Designing a minibinder against a tetratricopeptide repeat protein

The target is a tetratricopeptide repeat protein from the Acinetobacter calcoaceticus/baumannii complex.

Target sequence: MSHFKFYSAHNLGVSYYKGLGITEDKAKAFKYFSQSAELGLLQSQVIVAGLLYNGEGVTKDHKKAFEWALKAANQGDVESQNNIGLAYENGDGVAKDPVLAKKWFEKAANNGSVLGQYNLALKYFDGNGVEQNFSKSIEYAEKAANAQNKAAIQLLVDIYSNDRSPKYNPEKANYWKSKL

Starting binder: DEDEDEDENGPVAGMLKLLMRYDLKQWAEENGLDGQTPKEVVLEREDEVRAMLKKDFKNKKVIDQFIEQIKAE

The two are predicted to dock like this:
Amino acid sequence: MSHFKFYSAHNLGVSYYKGLGITEDKAKAFKYFSQSAELGLLQSQVIVAGLLYNGEGVTKDHKKAFEWALKAANQGDVESQNNIGLAYENGDGVAKDPVLAKKWFEKAANNGSVLGQYNLALKYFDGNGVEQNFSKSIEYAEKAANAQNKAAIQLLVDIYSNDRSPKYNPEKANYWKSKL
Amino acid sequence: DEDEDEDENGPVAGMLKLLMRYDLKQWAEENGLDGQTPKEVVLEREDEVRAMLKKDFKNKKVIDQFIEQIKAE
């Protein structure tokens, strides 16, 4: 497949989306981004998923947004891997499936997604689609918290502050609270 | 509600971050910084980059995520 053709359509999409040297036209932007996405360009697949999700230049369609995000995720786009996890978690464009949500969050987290690490920590904290496991929740929440994710820091504070839990540790709760 | 989640969850945030990366590249070129990596540009000029992004992007959380992602590269 021609590398040239990917970027030509993609660049036309950007130009129409932003109005660069031509009048802005979100419908044409969607058309050209779609052509590039069909040719396999990862960046265009991510953009097309967003345009369909938001209804920009195209009728909002969360099922098609999911389908494009899945293609990007299968190409290794880490943000899209987390997005597929969220889609299964919420039933957004796909039937809700907490087990598949956990599997996709784990893939994203292992590929360095801070949001994926936080979302996986929540799965182990809640025990939805996986057996509840506060040790694993802490493990993944600490990775995200060390990357300065405020929600993960708050989760650690909540876990360590709970005096009904075997993970109760007010010293660690205070440490993470200071990082908020 | 799906509309409440749009800017922070799912593919809208991913799309916005890609569009922010294009804006950062263009801004760096306009300011004579095209020889620097995005990480270097953000570390040196974070406040200016944030101000530039706020002109076209309204979601502060996604801007924050983008800046942190660039710094971690």

Every structure and binding outcome described here is computed rather than measured.

What happens with asparagine in place of the binder's Gly14?

Prediction: The modelled interaction gets much stronger. The starting design has no reliable placement, whereas Asn14 now rests against target Val46 and hydrogen-bonds to target Asp77 and Ser80. Its amide probably supplies an anchor that glycine cannot. This variant becomes the running best.

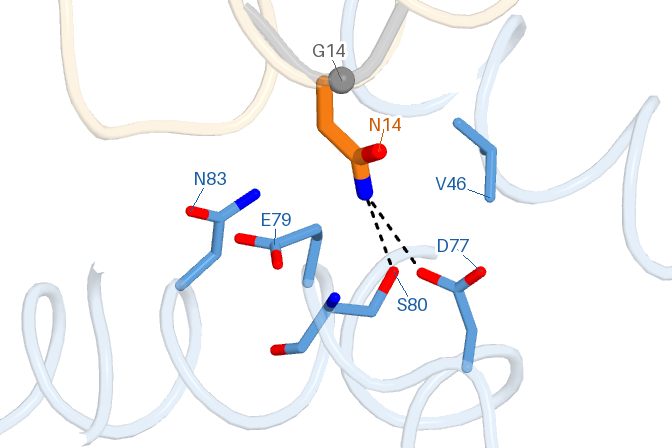
Asparagine (orange) in place of Gly14 (gray), with target residues including Val46, Asp77 and Ser80 in blue. Dashes in these pictures mark polar contacts in a single prediction; the text follows the consensus of the predictions, so the two can differ.

How does the running best respond to glutamate in place of Leu19?

Prediction: The modelled interaction becomes far weaker. Leu19 lies against target Tyr17, and with glutamate the binder has no dependable pose. A charge seems poorly suited to this hydrophobic contact, so leucine stays.

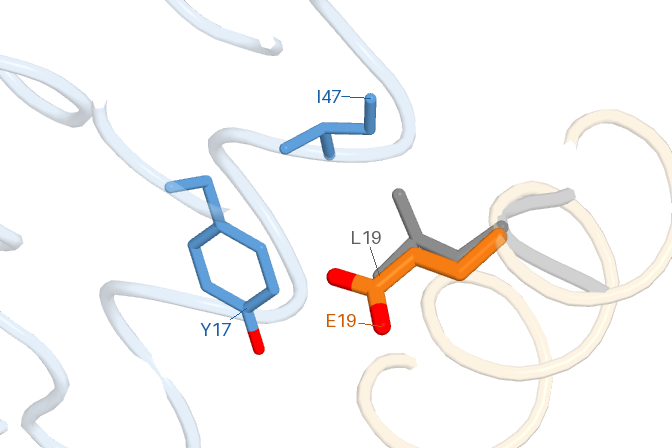
Glutamate in place of Leu19, overlaid on the earlier pose beside target Tyr17 and Ile47.

What does isoleucine in place of the binder's Asp23 do?

Prediction: It greatly weakens the modelled interaction. Asp23 forms a salt bridge with target Lys18, which isoleucine cannot replace. That loss may explain why the binder's placement becomes uncertain.

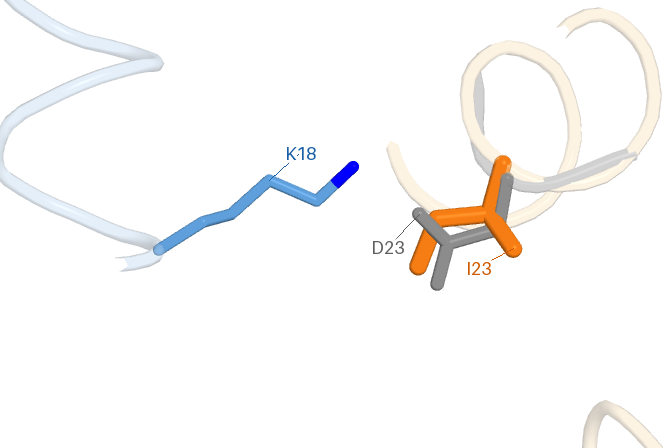
Isoleucine in place of Asp23, overlaid on the earlier pose beside target Lys18.

What about glutamate in place of Asp23?

Prediction: The modelled interaction is again much weaker than in the running best. Glutamate keeps the charge that pairs with target Lys18, yet no convincing pose emerges. Aspartate's shorter reach apparently matters too, and it is retained.

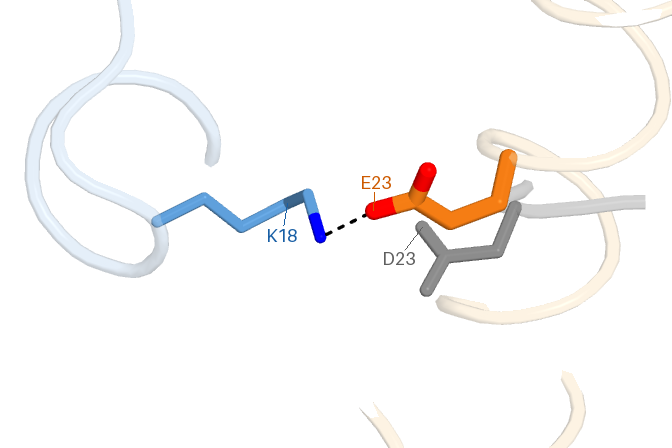
Glutamate in place of Asp23, with target Lys18.

How does the binder fare with glutamate in place of Pro11?

Prediction: The modelled interaction weakens sharply. Pro11 nestles against target Ala49 and Tyr53, while the variant cannot be placed reliably. A flexible, charged side chain is probably a poor substitute for the compact ring.

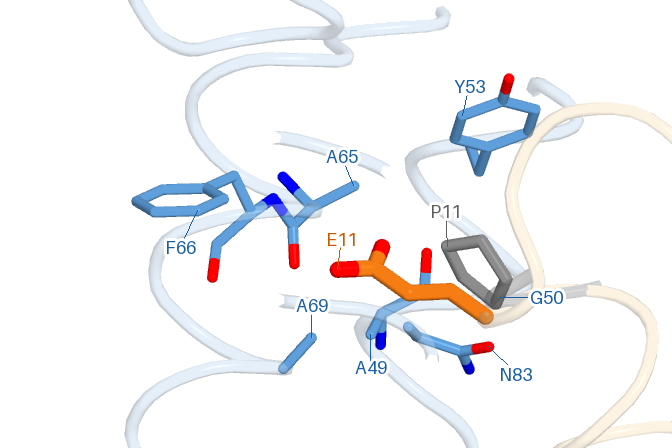
Glutamate in place of Pro11, overlaid on the earlier pose near target Ala49, Gly50, Tyr53 and Asn83.

What follows from alanine in place of Pro11?

Prediction: This mutation also leaves the modelled interaction far weaker. Although small and nonpolar, alanine gives no settled pose. Both results suggest a need for proline's ring, whether to fit target Ala49 and Tyr53 or to shape the start of the binder's second helix. Pro11 stays.

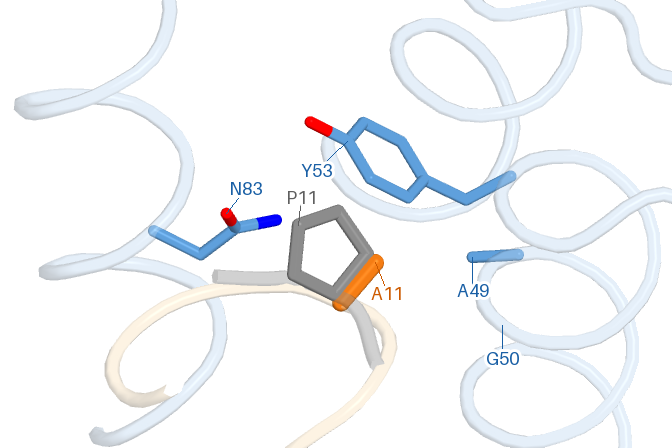
Alanine in place of Pro11, with target Ala49, Gly50, Tyr53 and Asn83.

What is the effect of threonine in place of the binder's Val12?

Prediction: A much weaker modelled interaction results. Val12 touches target Tyr53 and Asn54, but with threonine the placement is uncertain. The two side chains are similar in shape, so exchanging a methyl for a hydroxyl is the likely problem. Valine is kept.

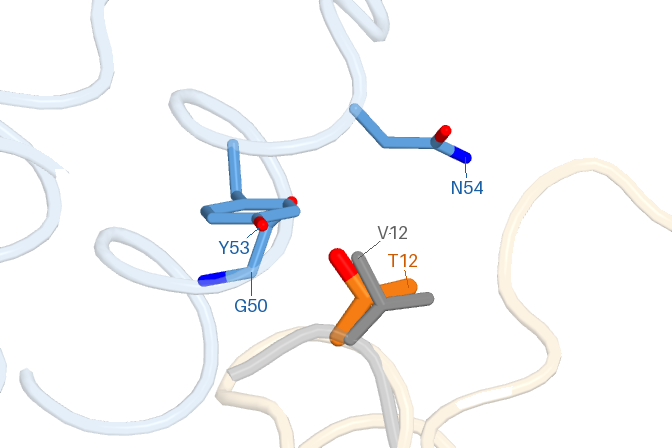
Threonine in place of Val12, overlaid on the earlier pose beside target Gly50, Tyr53 and Asn54.

How does tyrosine in place of the binder's Asn14 compare?

Prediction: The modelled interaction gets weaker. Tyrosine keeps the contact with target Val46 and the hydrogen bond to Asp77, and adds packing against Asp77 and Glu79. However, the bond to target Ser80 disappears, as does one from the binder's Gly10 backbone to target Asn83. The bulky ring may disturb this polar network, and Asn14 remains.

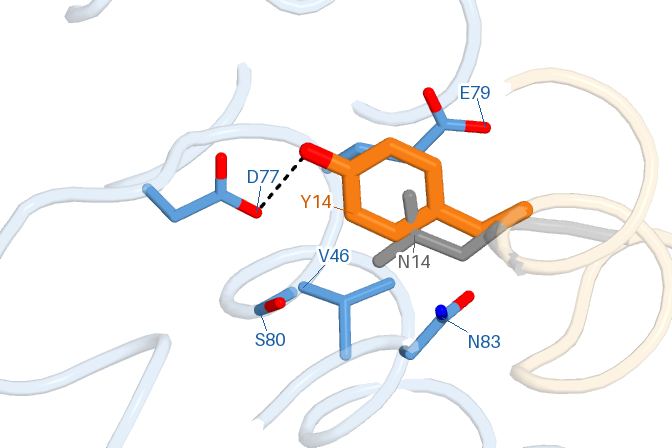
Tyrosine in place of Asn14, with target Val46, Asp77, Glu79, Ser80 and Asn83.

What happens with tryptophan in place of the binder's Asp23?

Prediction: The modelled interaction becomes much weaker. Tryptophan cannot form the salt bridge to target Lys18, and no reliable pose remains. Taken together, the replacements here suggest that both charge and length favor aspartate.

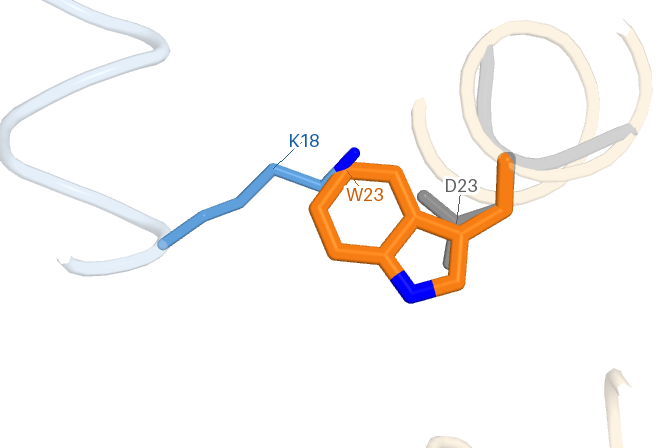
Tryptophan in place of Asp23, overlaid on the earlier pose beside target Lys18.

What does tryptophan in place of the binder's Tyr22 do?

Prediction: It weakens the modelled interaction. Tyrosine lies against target His10 and Val14 and hydrogen-bonds to His10. Tryptophan keeps Val14 but trades His10 for target Leu20. Elsewhere, binder Leu18 loses target Ile47, while binder Asp56 gains a salt bridge to target Lys18. The larger ring may shift the helix unfavorably, so Tyr22 stays.

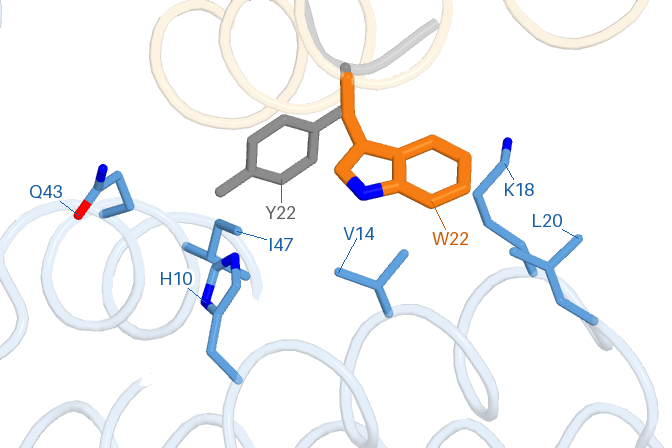
Tryptophan in place of Tyr22, with target residues including His10, Val14, Leu20 and Ile47.

How does the running best respond to alanine in place of Leu18?

Prediction: The modelled interaction gets stronger. Leucine touches target Gln43, Val46 and Ile47, and alanine keeps the latter two. Binder Leu19 now reaches target Ile47 and binder Asp56 pairs with target Lys18, although binder Tyr22 loses its hydrogen bond to target His10. A smaller side chain plausibly lets its neighbors settle better. The mutation joins Asn14 in the running best.

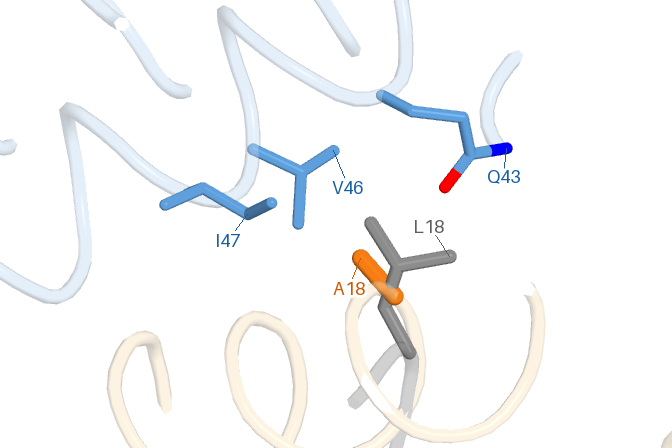
Alanine in place of Leu18, with target Gln43, Val46 and Ile47.

What follows from alanine in place of the binder's Gln65?

Prediction: A stronger modelled interaction results. Both side chains only graze target Leu115, so the benefit is probably indirect. Binder Glu8 now rests on Leu115, and binder Asn9 gains hydrogen bonds to target Asn82 and Asn119, while binder Asn14 loses its bond to target Asp77. Ala65 is carried forward with Asn14 and Ala18.

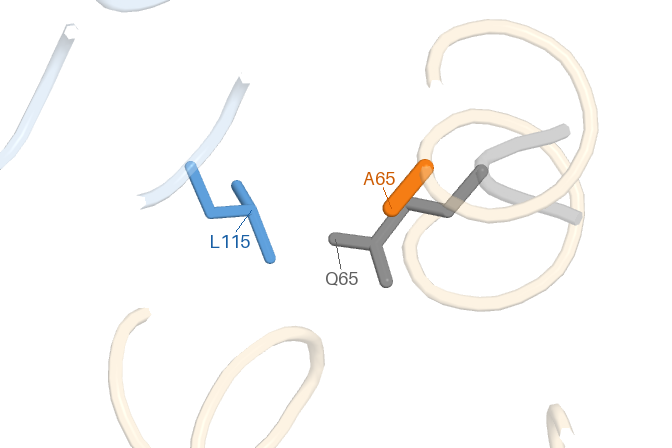
Alanine in place of Gln65, with target Leu115.

What is the effect of serine in place of the binder's Asn59?

Prediction: The modelled interaction is essentially unchanged. Neither residue makes lasting contact with the target from this loop, which probably explains the indifference. The running best keeps Asn59.

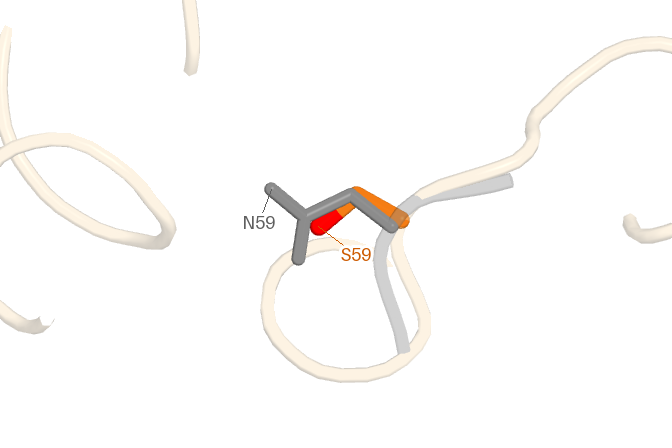
Serine in place of Asn59, with no target residue close enough to show.

How does the binder fare with lysine in place of Glu29?

Prediction: The modelled interaction stays about the same. Neither side chain steadily engages the target from this spot on the second helix. Elsewhere, binder Lys60 no longer sits near the like charge of target Lys150, and binder Glu68 loses its packing against target Gln148. These changes may cancel or simply matter little. The mutation is not kept.

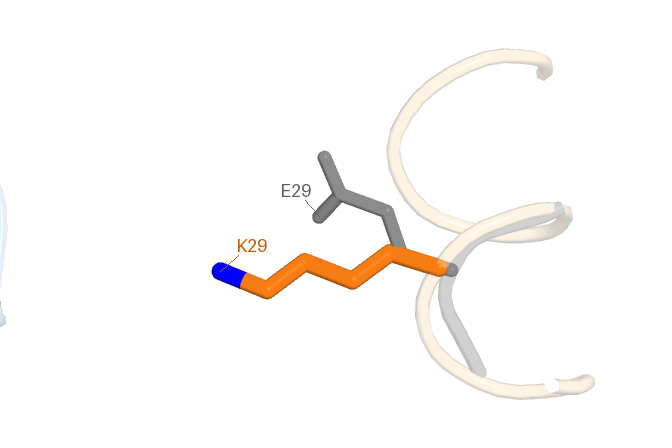
Lysine in place of Glu29, with no target residue close enough to show.

What about leucine in place of the binder's Ala65?

Prediction: The modelled interaction weakens. Leucine presses against target Leu115, which alanine only brushes. Binder Asn9 also gains contact with Leu115 but loses its hydrogen bond to target Asn119, while binder Asn14 regains its bond to target Asp77. Binder Lys60 and Glu68 lose the same contacts as in the previous variant. Extra bulk may displace Asn9, and Ala65 stays.

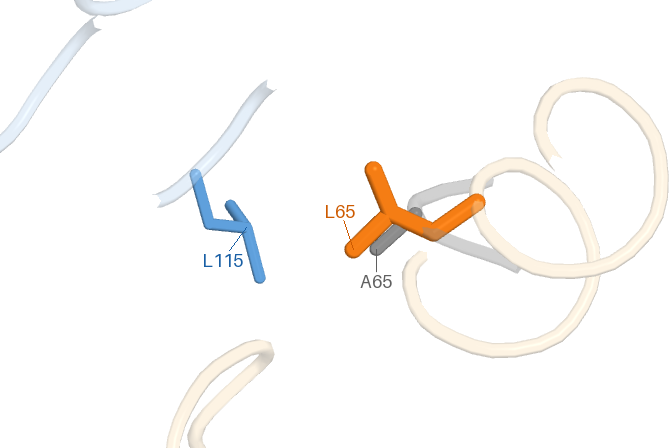
Leucine in place of Ala65, with target Leu115.

What happens with serine in place of the binder's Glu8?

Prediction: The modelled interaction gets weaker. Glutamate lies against target Leu115, which the shorter serine scarcely reaches. Again, binder Asn9 loses its bond to target Asn119, binder Asn14 regains target Asp77, and binder Lys60 and Glu68 lose the same contacts. Glu8 may help hold the adjoining loop in position, and it is retained.

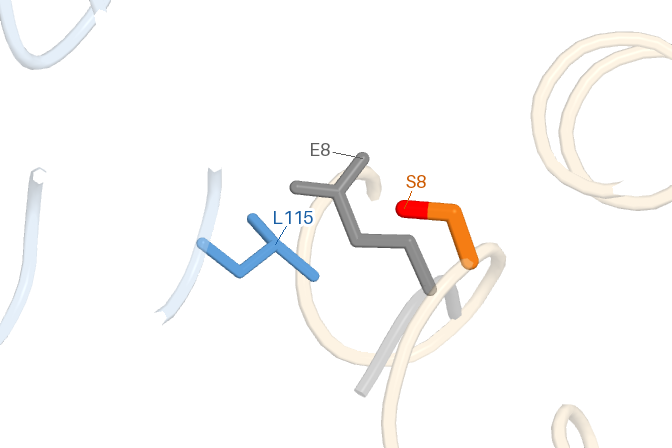
Serine in place of Glu8, with target Leu115.

The best design overall carries asparagine in place of Gly14, alanine in place of Leu18 and alanine in place of Gln65. Its modelled interaction is far stronger than the starting design's, and its interface is predicted with confidence.

Final binder: DEDEDEDENGPVANMLKALMRYDLKQWAEENGLDGQTPKEVVLEREDEVRAMLKKDFKNKKVIDAFIEQIKAE

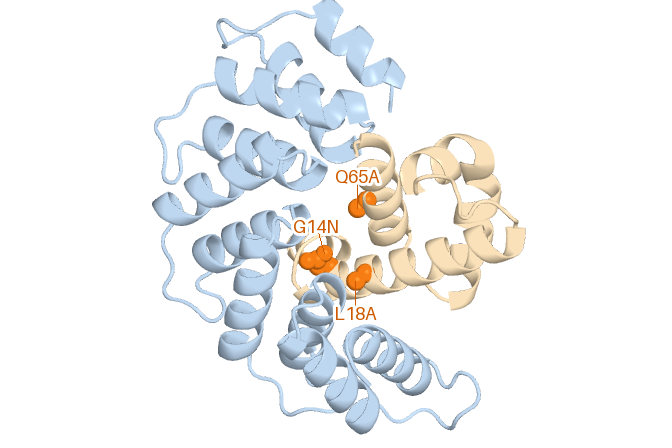
The final complex, with the target pale blue, the binder pale orange and the side chains that differ from the start as orange spheres.

Against this target, the predictions favor an interface built around the binder's second helix. Pro11 and Val12 supply compact nonpolar contacts with target Tyr53, and Asn14 offers a modestly sized hydrogen-bonding group to target Ser80. Met15, a small Ala18 and Leu19 cover the patch around target Ile47, while Tyr22 meets target His10 and Val14. Salt bridges link binder Asp23 and Asp56 to target Lys18, and binder Lys17 to target Glu79.

Beside that helix, the predictions favor binder Glu8 against target Leu115 and a small residue at binder position 65, a combination that accompanies hydrogen bonds from binder Asn9 to target Asn82 and Asn119. The binder's Gly10 backbone, Glu68 and Gln69 add further hydrogen bonds, though no mutation tests them directly. The binder changes predicted to be worth avoiding are replacing Pro11 or Asp23, adding polarity at position 12 or charge at 19, shortening Glu8 to serine, and adding bulk at 14, 18, 22 or 65.